The target is a bacterial response regulator, a type of protein that relays signals in two-component systems. The site is the edge of a β-sheet with its flanking helices and loop, offering exposed backbone, hydrophobic patches and several charged side chains. The binder is a nanobody.

Target sequence: MAEAKPRVLVVDDDPDLLDLVQRSLSAYGFDVQTHTSALGVSNIVRASEPDFVLIDVNFPALKGDKVVGLARQYAPPGTRFILYSASDEAKLRSLAIASGADGYISKSVQGAELAQKLNAMRLKPRPASPNRNPSPVES

Starting nanobody: EVQLVESGGGLVQPGGSLTLSCAASGFTISTLDMAWYRQAPGKKRELVAFISTGGSTKYMDSVKGRFTISRDNAKNSVYLQMNSLRAEDTAVYYCAAFRRDLGLISWGQGTLVTVSS

Predicted starting complex, target first:
């Protein structure tokens, strides 16, 4: 039995970037959902229970690093929050640490390289349970 | 499961000592840079002590001479010896492991240290 595709929520206000990332990650075996606003991220995370949230740090109304703190309360424990931004690496690393994010990726990383990094960030698969829903915890 | 588990926190009087432990499971720390961070309510998470794979260390200025980070790769663990504790050291202490080539930060859930008379 093939394992379920890892789920990724990508949050960025640039719809062309979202289209590009969605098409490229889907081609590499990810189930991708996109969202153009920092608002509503908590509701989407609760409803879809993604394995990854890639979130841009620069939004007009609410900075993406603050969204991490708000949305994590509604996410399963196994969800990885990754800052995904054009900011320089040192600043992005500093924001990830300050917000408690699980990592950071520069927007210069795309396509196969992005898929490789996300796969390397995945936790070890849980043992299968024949009579229960899969647990989200792998942290 | 991949996780870091901190222990050793508690209530201690000023001038006292505590040893924090961080045990890794599901991955090996021997090739990773490791650190302790702390976060007081309403403040940003700040670096306390860092130890590289090669054993080089760095400390924030306010803890130099009082805190010592060490690693034991055979036990897959990192430690923070905290001496001469002060009220300003009160915080939740987090262990962190870094894969800088991936931009990955693995965090523990934290252990609370309270320094109060």
């Amino acid at each position: 039995m093939a394992e379920a595709k890892p789920r990724v929520l990508v949050v960025d206000d640039d719809p062309d970037l979202l289209d590009l990332v969605q098409r490229s990650l889907s081609a590499y075996g990810f189930d991708v959902q996109t969202h153009t606003s920092a608002l509503g991220v908590s509701n989407i995370v609760r409803a879809s229970e993604p394995d990854f949230v890639l979130i841009d740090v620069n939004f007009p109304a609410l900075k993406g690093d603050k969204v991490v703190g708000l949305a994590r309360q509604y996410a399963p424990p196994g969800t990885r929050f990754i800052l995904y931004s054009a900011s320089d690496e040192a600043k992005l690393r500093s924001l990830a640490i300050a917000s408690g994010a699980d990592g950071y990726i520069s927007k210069s990383v795309q396509g196969a390289e992005l898929a490789q990094k996300l796969n390397a960030m995945r936790l070890k698969p849980r043992p299968a349970s024949p009579n229960r829903n899969p647990s989200p915890v792998e942290s | 499961e991949v996780q870091l588990v901190e222990s050793g926190g508690g209530l201690v009087q000023p001038g006292g000592s505590l040893t924090l432990s961080c045990a890794a499971s599901g991955f090996t720390i021997s090739t990773l840079d490791m650190a302790w961070y702390r976060q007081a309510p309403g403040k940003k998470r700040e670096l306390v002590a860092f130890i590289s794979t090669g054993g080089s260390t760095k400390y924030m200025d306010s803890v130099k001479g009082r805190f010592t980070i060490s690693r034991d790769n055979a036990k897959n663990s990192v430690y923070l010896q905290m001496n001469s504790l002060r009220a300003e050291d009160t915080a939740v202490y987090y262990c962190a492991a870094f894969r800088r080539d991936l931009g990955l930060i693995s965090w523990g859930q934290g252990t609370l240290v309270t320094v109060s008379s």

Every structure and binding verdict here is computed, not measured. Numbering runs sequentially along each chain and follows no antibody scheme.

In the starting model, CDR3 lies along the sheet edge, with binder Gly103 and Ile105 pairing backbone to backbone with target Tyr104 and Asp102. Framework residues Tyr37 and Trp107 rest against target Ile97. Each candidate is made from the best design so far, the parent, and compared with it.

The first candidate is G103V+L104R. In the parent, Gly103 makes its backbone bond to target Tyr104, and Leu104 lies against target Met121. The resulting nanobody is predicted to be a far looser binder than the parent. It has no reliable pose, so its contacts are unknown, and the two substitutions cannot be judged separately.

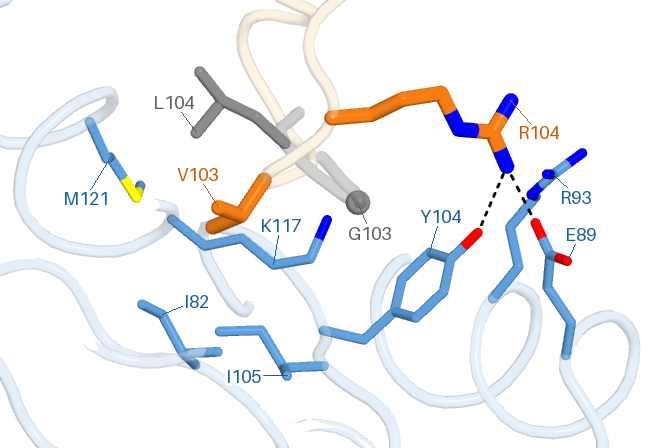
G103V+L104R, with old side chains in gray, new ones in orange and target residues, including Tyr104, Lys117 and Met121, in blue. Each close-up shows one of several predicted models, with close polar atoms joined by dashes; the description keeps to bonds found in a majority of the models.

L104M changes only the leucine that touches target Met121. Predicted binding holds, and the parent is kept. The methionine meets the same target residue, so one flexible hydrophobic side chain seems to stand in for the other.

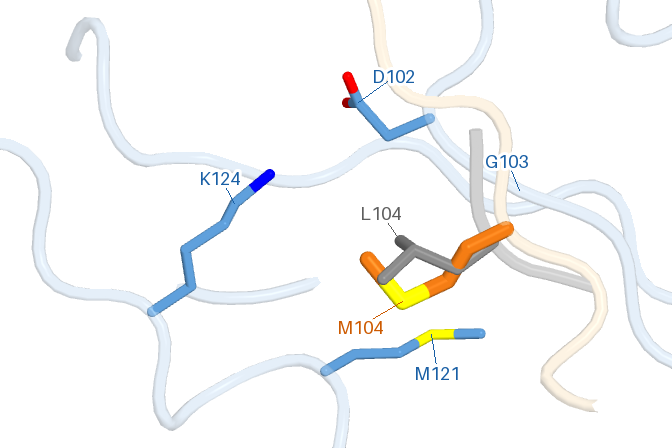
L104M beside target Met121 and Lys124.

I105M replaces the isoleucine that nestles among target Ala96, Ile97 and Tyr104. The substitution appears to impair modelled binding. No dependable pose emerges, but since methionine is also hydrophobic, the compact, branched shape of isoleucine may be what matters.

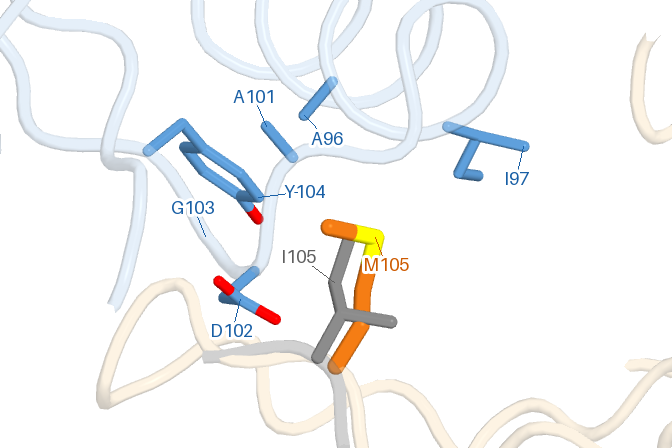
I105M with target Ala96, Ile97 and Tyr104.

I105Y puts an aromatic ring in place of that same isoleucine, whose backbone pairs with target Asp102. Set against the parent, this variant is predicted to be a weaker binder. Its placement is uncertain, though a bulky ring could plausibly hold the two backbones apart.

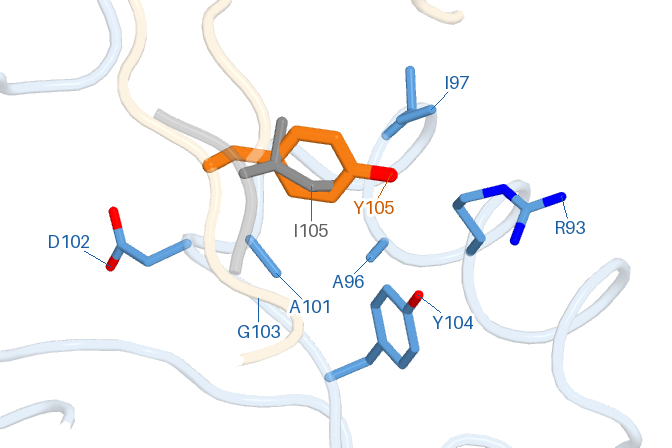
I105Y near target Ala96, Ile97, Asp102 and Tyr104.

Next comes L102F+G103P. Binder Leu102 only grazes target Tyr104, Lys117, Ala120 and Met121, while Gly103 bonds to the Tyr104 backbone. The result is computed to bind more loosely than the parent, with no trustworthy geometry. Proline lacks an amide hydrogen and constrains the chain, which could disturb the pairing, but the phenylalanine may contribute too.

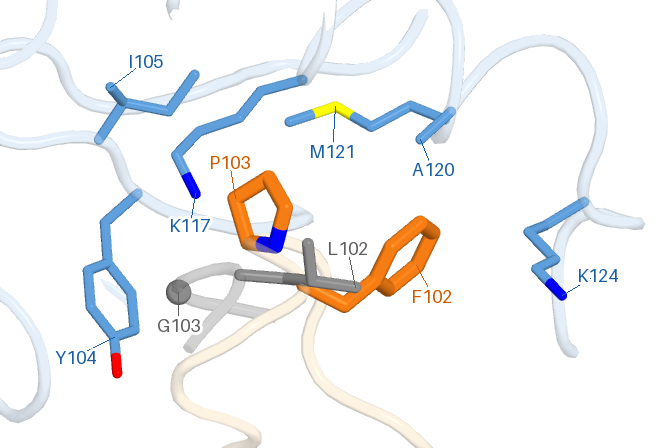
L102F+G103P with target Tyr104, Lys117, Ala120 and Met121.

L102F+I105D alters the lightly engaged Leu102 along with the isoleucine that covers target Ala96 and Ile97. Predicted binding worsens sharply. The new contacts cannot be assigned, but aspartate would be costly to bury on this nonpolar patch, especially near target Asp102.

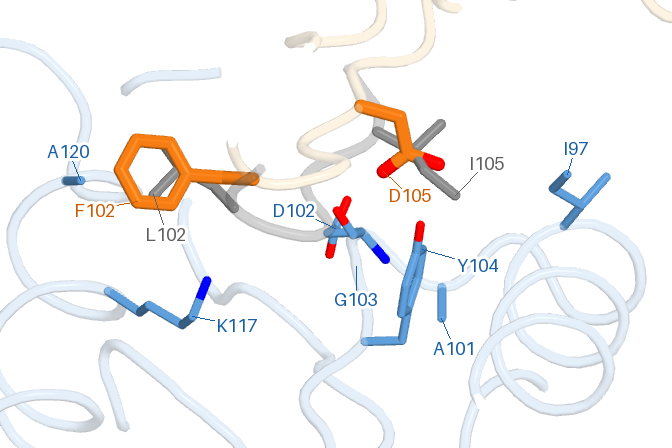
L102F+I105D overlaid on the parent's pose, near target Ile97, Asp102 and Lys117.

L104H exchanges the leucine on target Met121 for a polar ring. In the prediction, this appears to impair binding. The model settles on no clear pose, but given that methionine is tolerated, the position probably prefers a nonpolar chain.

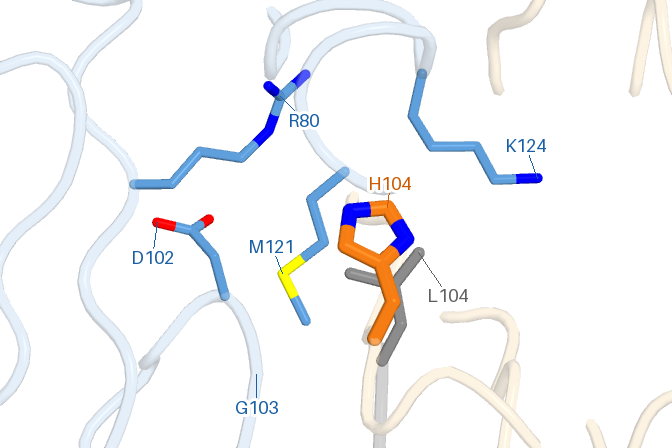
L104H beside target Arg80, Met121 and Lys124.

G103A+L104M adds a methyl group to the glycine paired with target Tyr104 and again swaps the leucine on target Met121. This variant is predicted to be a much weaker binder than the parent. Because L104M alone is neutral, alanine is the likely cause. With no credible pose, contacts cannot explain why so small a change costs so much.

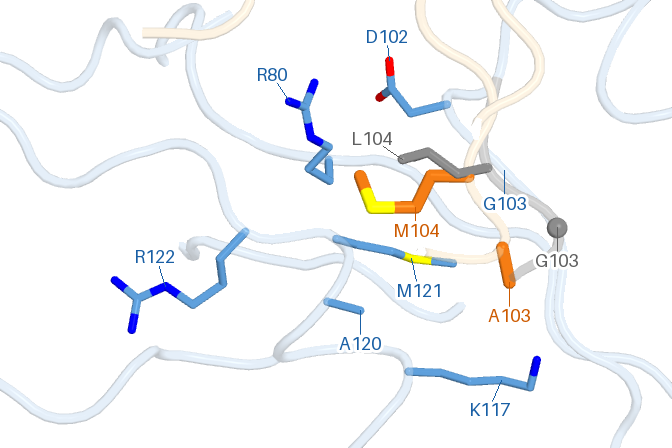
G103A+L104M overlaid on the parent's pose, near target Lys117 and Met121.

G103D+L104V changes the same two residues, the partners of target Tyr104 and Met121. The resulting nanobody is expected to bind far more loosely than the parent. Its arrangement is unresolved. Valine may be too short to reach Met121, aspartate may be hard to strip of water, or both.

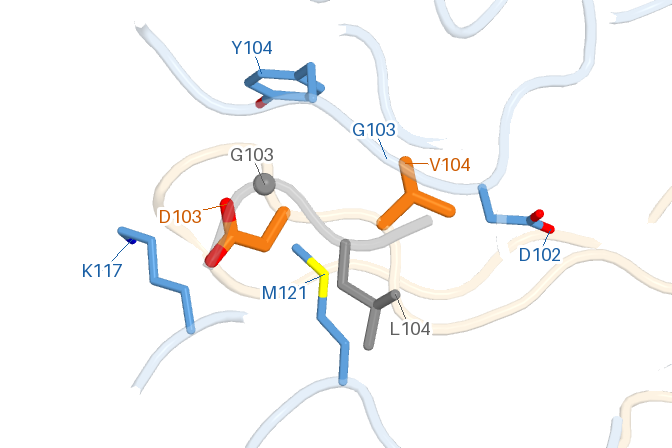
G103D+L104V overlaid on the parent's pose, with target Tyr104, Lys117 and Met121.

G103M+L104Y brings larger side chains to both the glycine facing target Tyr104 and the leucine on target Met121. Computed binding worsens. Crowding is a possible reason, although there is no firm pose to confirm it or to separate the two effects.

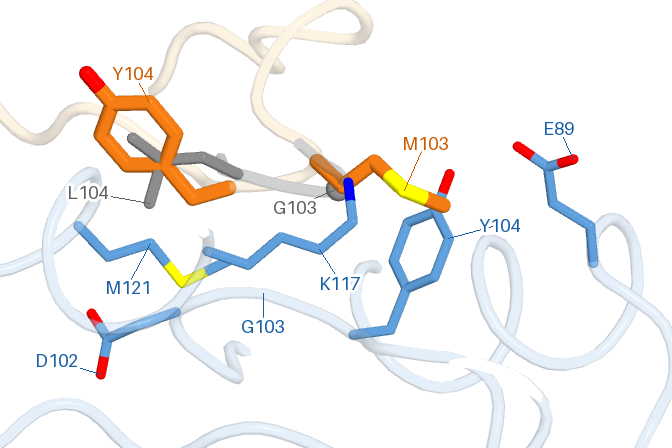
G103M+L104Y near target Glu89, Tyr104 and Met121.

L104E+I105R replaces the leucine on target Met121 and the isoleucine on target Ala96, Ile97 and Tyr104. The pair appears to impair predicted binding severely. No convincing complex forms in the model, probably because two hydrophobic contacts have been traded for charges that prefer water.

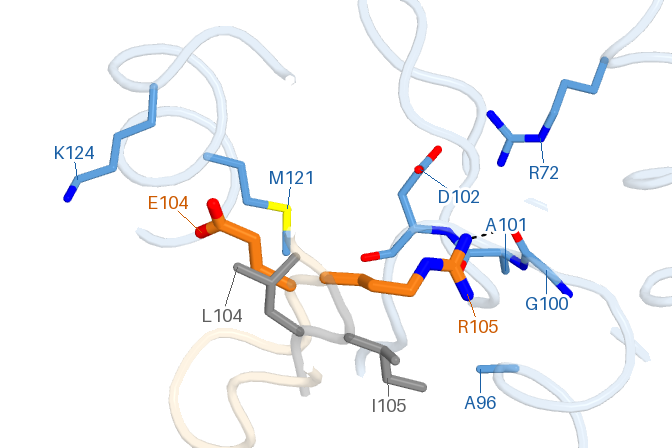
L104E+I105R with target Ala96, Asp102, Met121 and Lys124.

L102R+I105Y puts a positive charge where leucine brushes target Lys117 and repeats the tyrosine where isoleucine meets target Ile97. Against the parent, it is modelled as a much weaker binder, and its contacts are uncertain. The loss exceeds that of I105Y alone, suggesting that arginine adds a penalty, perhaps by removing nonpolar surface.

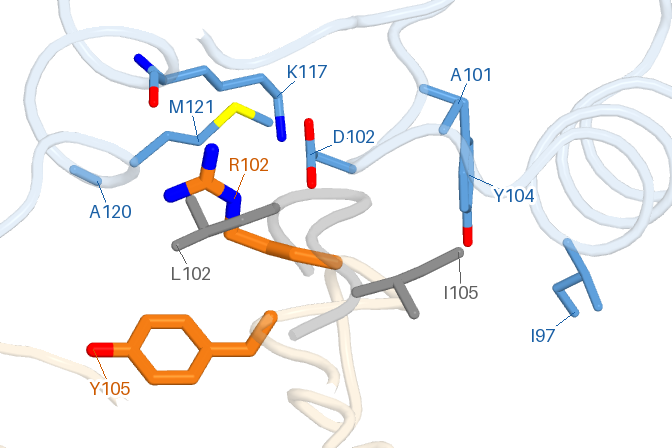
L102R+I105Y overlaid on the parent's pose, near target Ile97, Tyr104 and Lys117.

L102E places the opposite charge at the leucine that skims target Lys117, Ala120 and Met121. The result is a far looser predicted binder than the parent, with no reliable pose. Leucine's slight contacts do not explain a loss this large. It may help shape the loop or shelter the neighbouring backbone bonds.

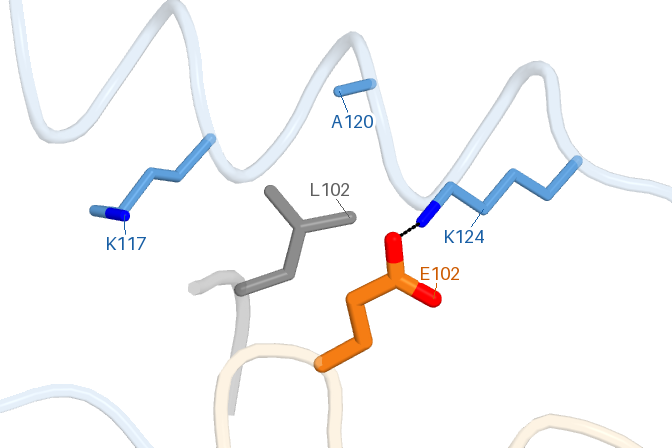
L102E beside target Lys117, Ala120 and Lys124.

F98D changes a CDR3 phenylalanine that has no consistent contact with the target. Predicted binding improves greatly, and this candidate becomes the parent. Asp98 forms a salt bridge with target Arg93. The framework also gains contacts, as binder Lys44 and Arg45 settle against target Ala98 and Arg45 makes a backbone-to-backbone hydrogen bond with it. The new charge pair probably helps seat the body of the nanobody against this helix.

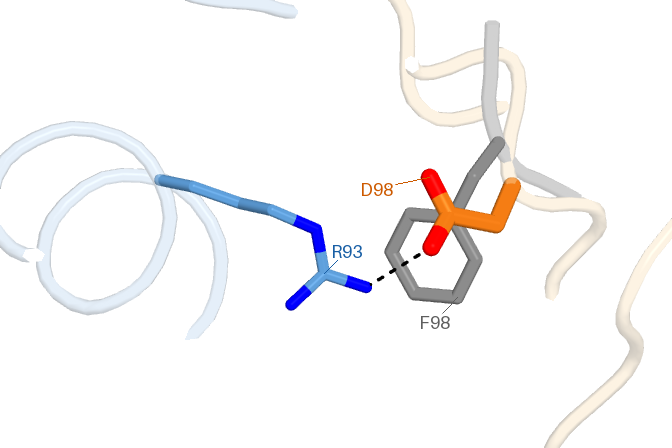
F98D with target Arg93.

G26D+G103N is built on the F98D parent. Gly26 in CDR1 makes no lasting target contact, and Gly103 holds target Tyr104 through backbone alone. The pair appears to improve predicted binding, and both substitutions are carried forward. The pose shifts, and Asn103 keeps the backbone bond while lying against Tyr104 and hydrogen bonding to target Glu89 and Lys117. Asp26 still has no steady partner, so asparagine is the likelier contributor, though neither is tested alone. Its neutral amide can both donate and accept hydrogen bonds, which may set it apart from the other side chains tried here.

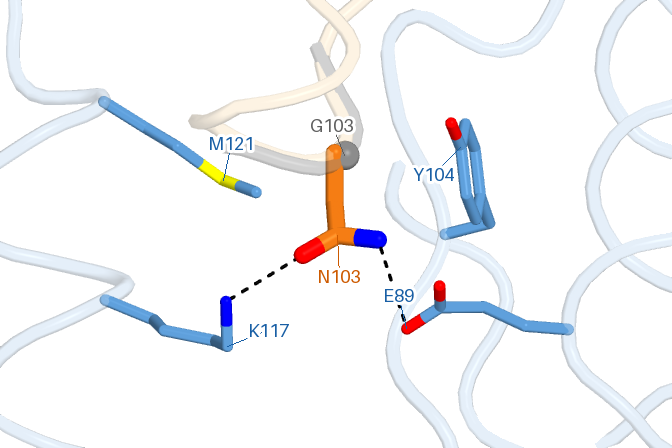
G103N among target Glu89, Tyr104, Lys117 and Met121.

L102M replaces a leucine that now just brushes target Ala120 and Met121. Set against the new parent, the variant is predicted to be an equivalent binder, and it is not kept. Methionine makes the same glancing contacts, consistent with a position that accepts a nonpolar chain of similar size.

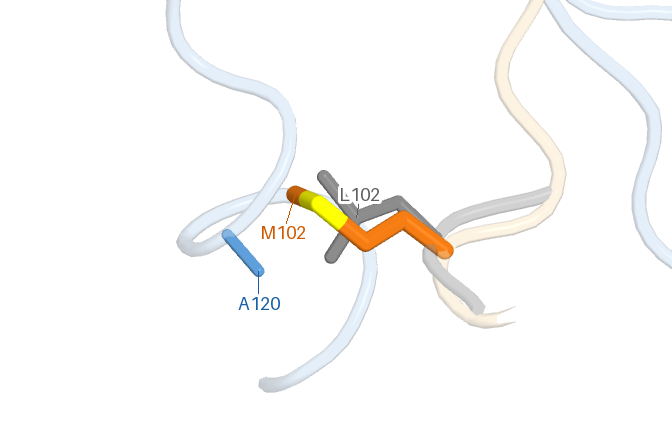
L102M beside target Ala120.

The best design overall is G26D+F98D+G103N. It is predicted to bind far better than the starting nanobody, and its interface is modelled with moderate confidence.

Final sequence: EVQLVESGGGLVQPGGSLTLSCAASDFTISTLDMAWYRQAPGKKRELVAFISTGGSTKYMDSVKGRFTISRDNAKNSVYLQMNSLRAEDTAVYYCAADRRDLNLISWGQGTLVTVSS

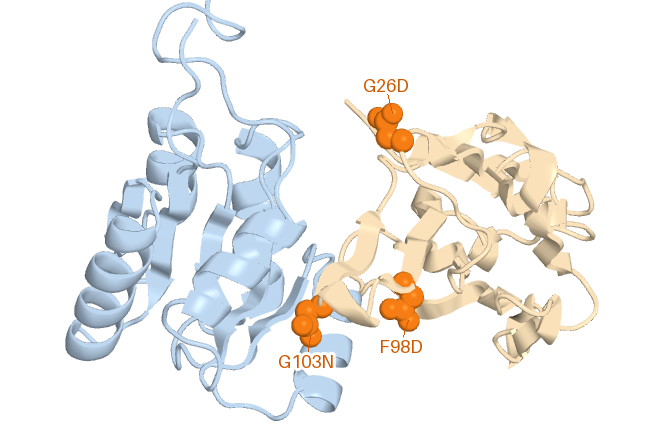
The final complex, with the target in pale blue, the binder in pale orange and the G26D, F98D and G103N side chains as orange spheres.

Against this target, the predictions favor a CDR3 that pairs its backbone at positions 103 and 105 with target Tyr104 and Asp102. Binder position 105 does best as isoleucine, fitted against target Ala96, Ile97 and Tyr104. Binder positions 102 and 104 suit leucine or methionine, with Leu104 touching target Arg80 and Met121 in the final model. The framework extends this surface through Tyr37 and Trp107 on target Ile97, and Lys44 and Arg45 on target Ala98.

Polar side chains are favored where they find specific partners. The clearest case is Asp98 opposite target Arg93, which binder Arg100 also lies against despite their like charges. Asn103, reaching target Glu89 and Lys117, is probably another. The predictions argue against charges at binder positions 102, 104 and 105, histidine at 104, and methionine or tyrosine at 105. At 103, every candidate carrying something other than glycine or asparagine fares worse, although always in company with a second substitution.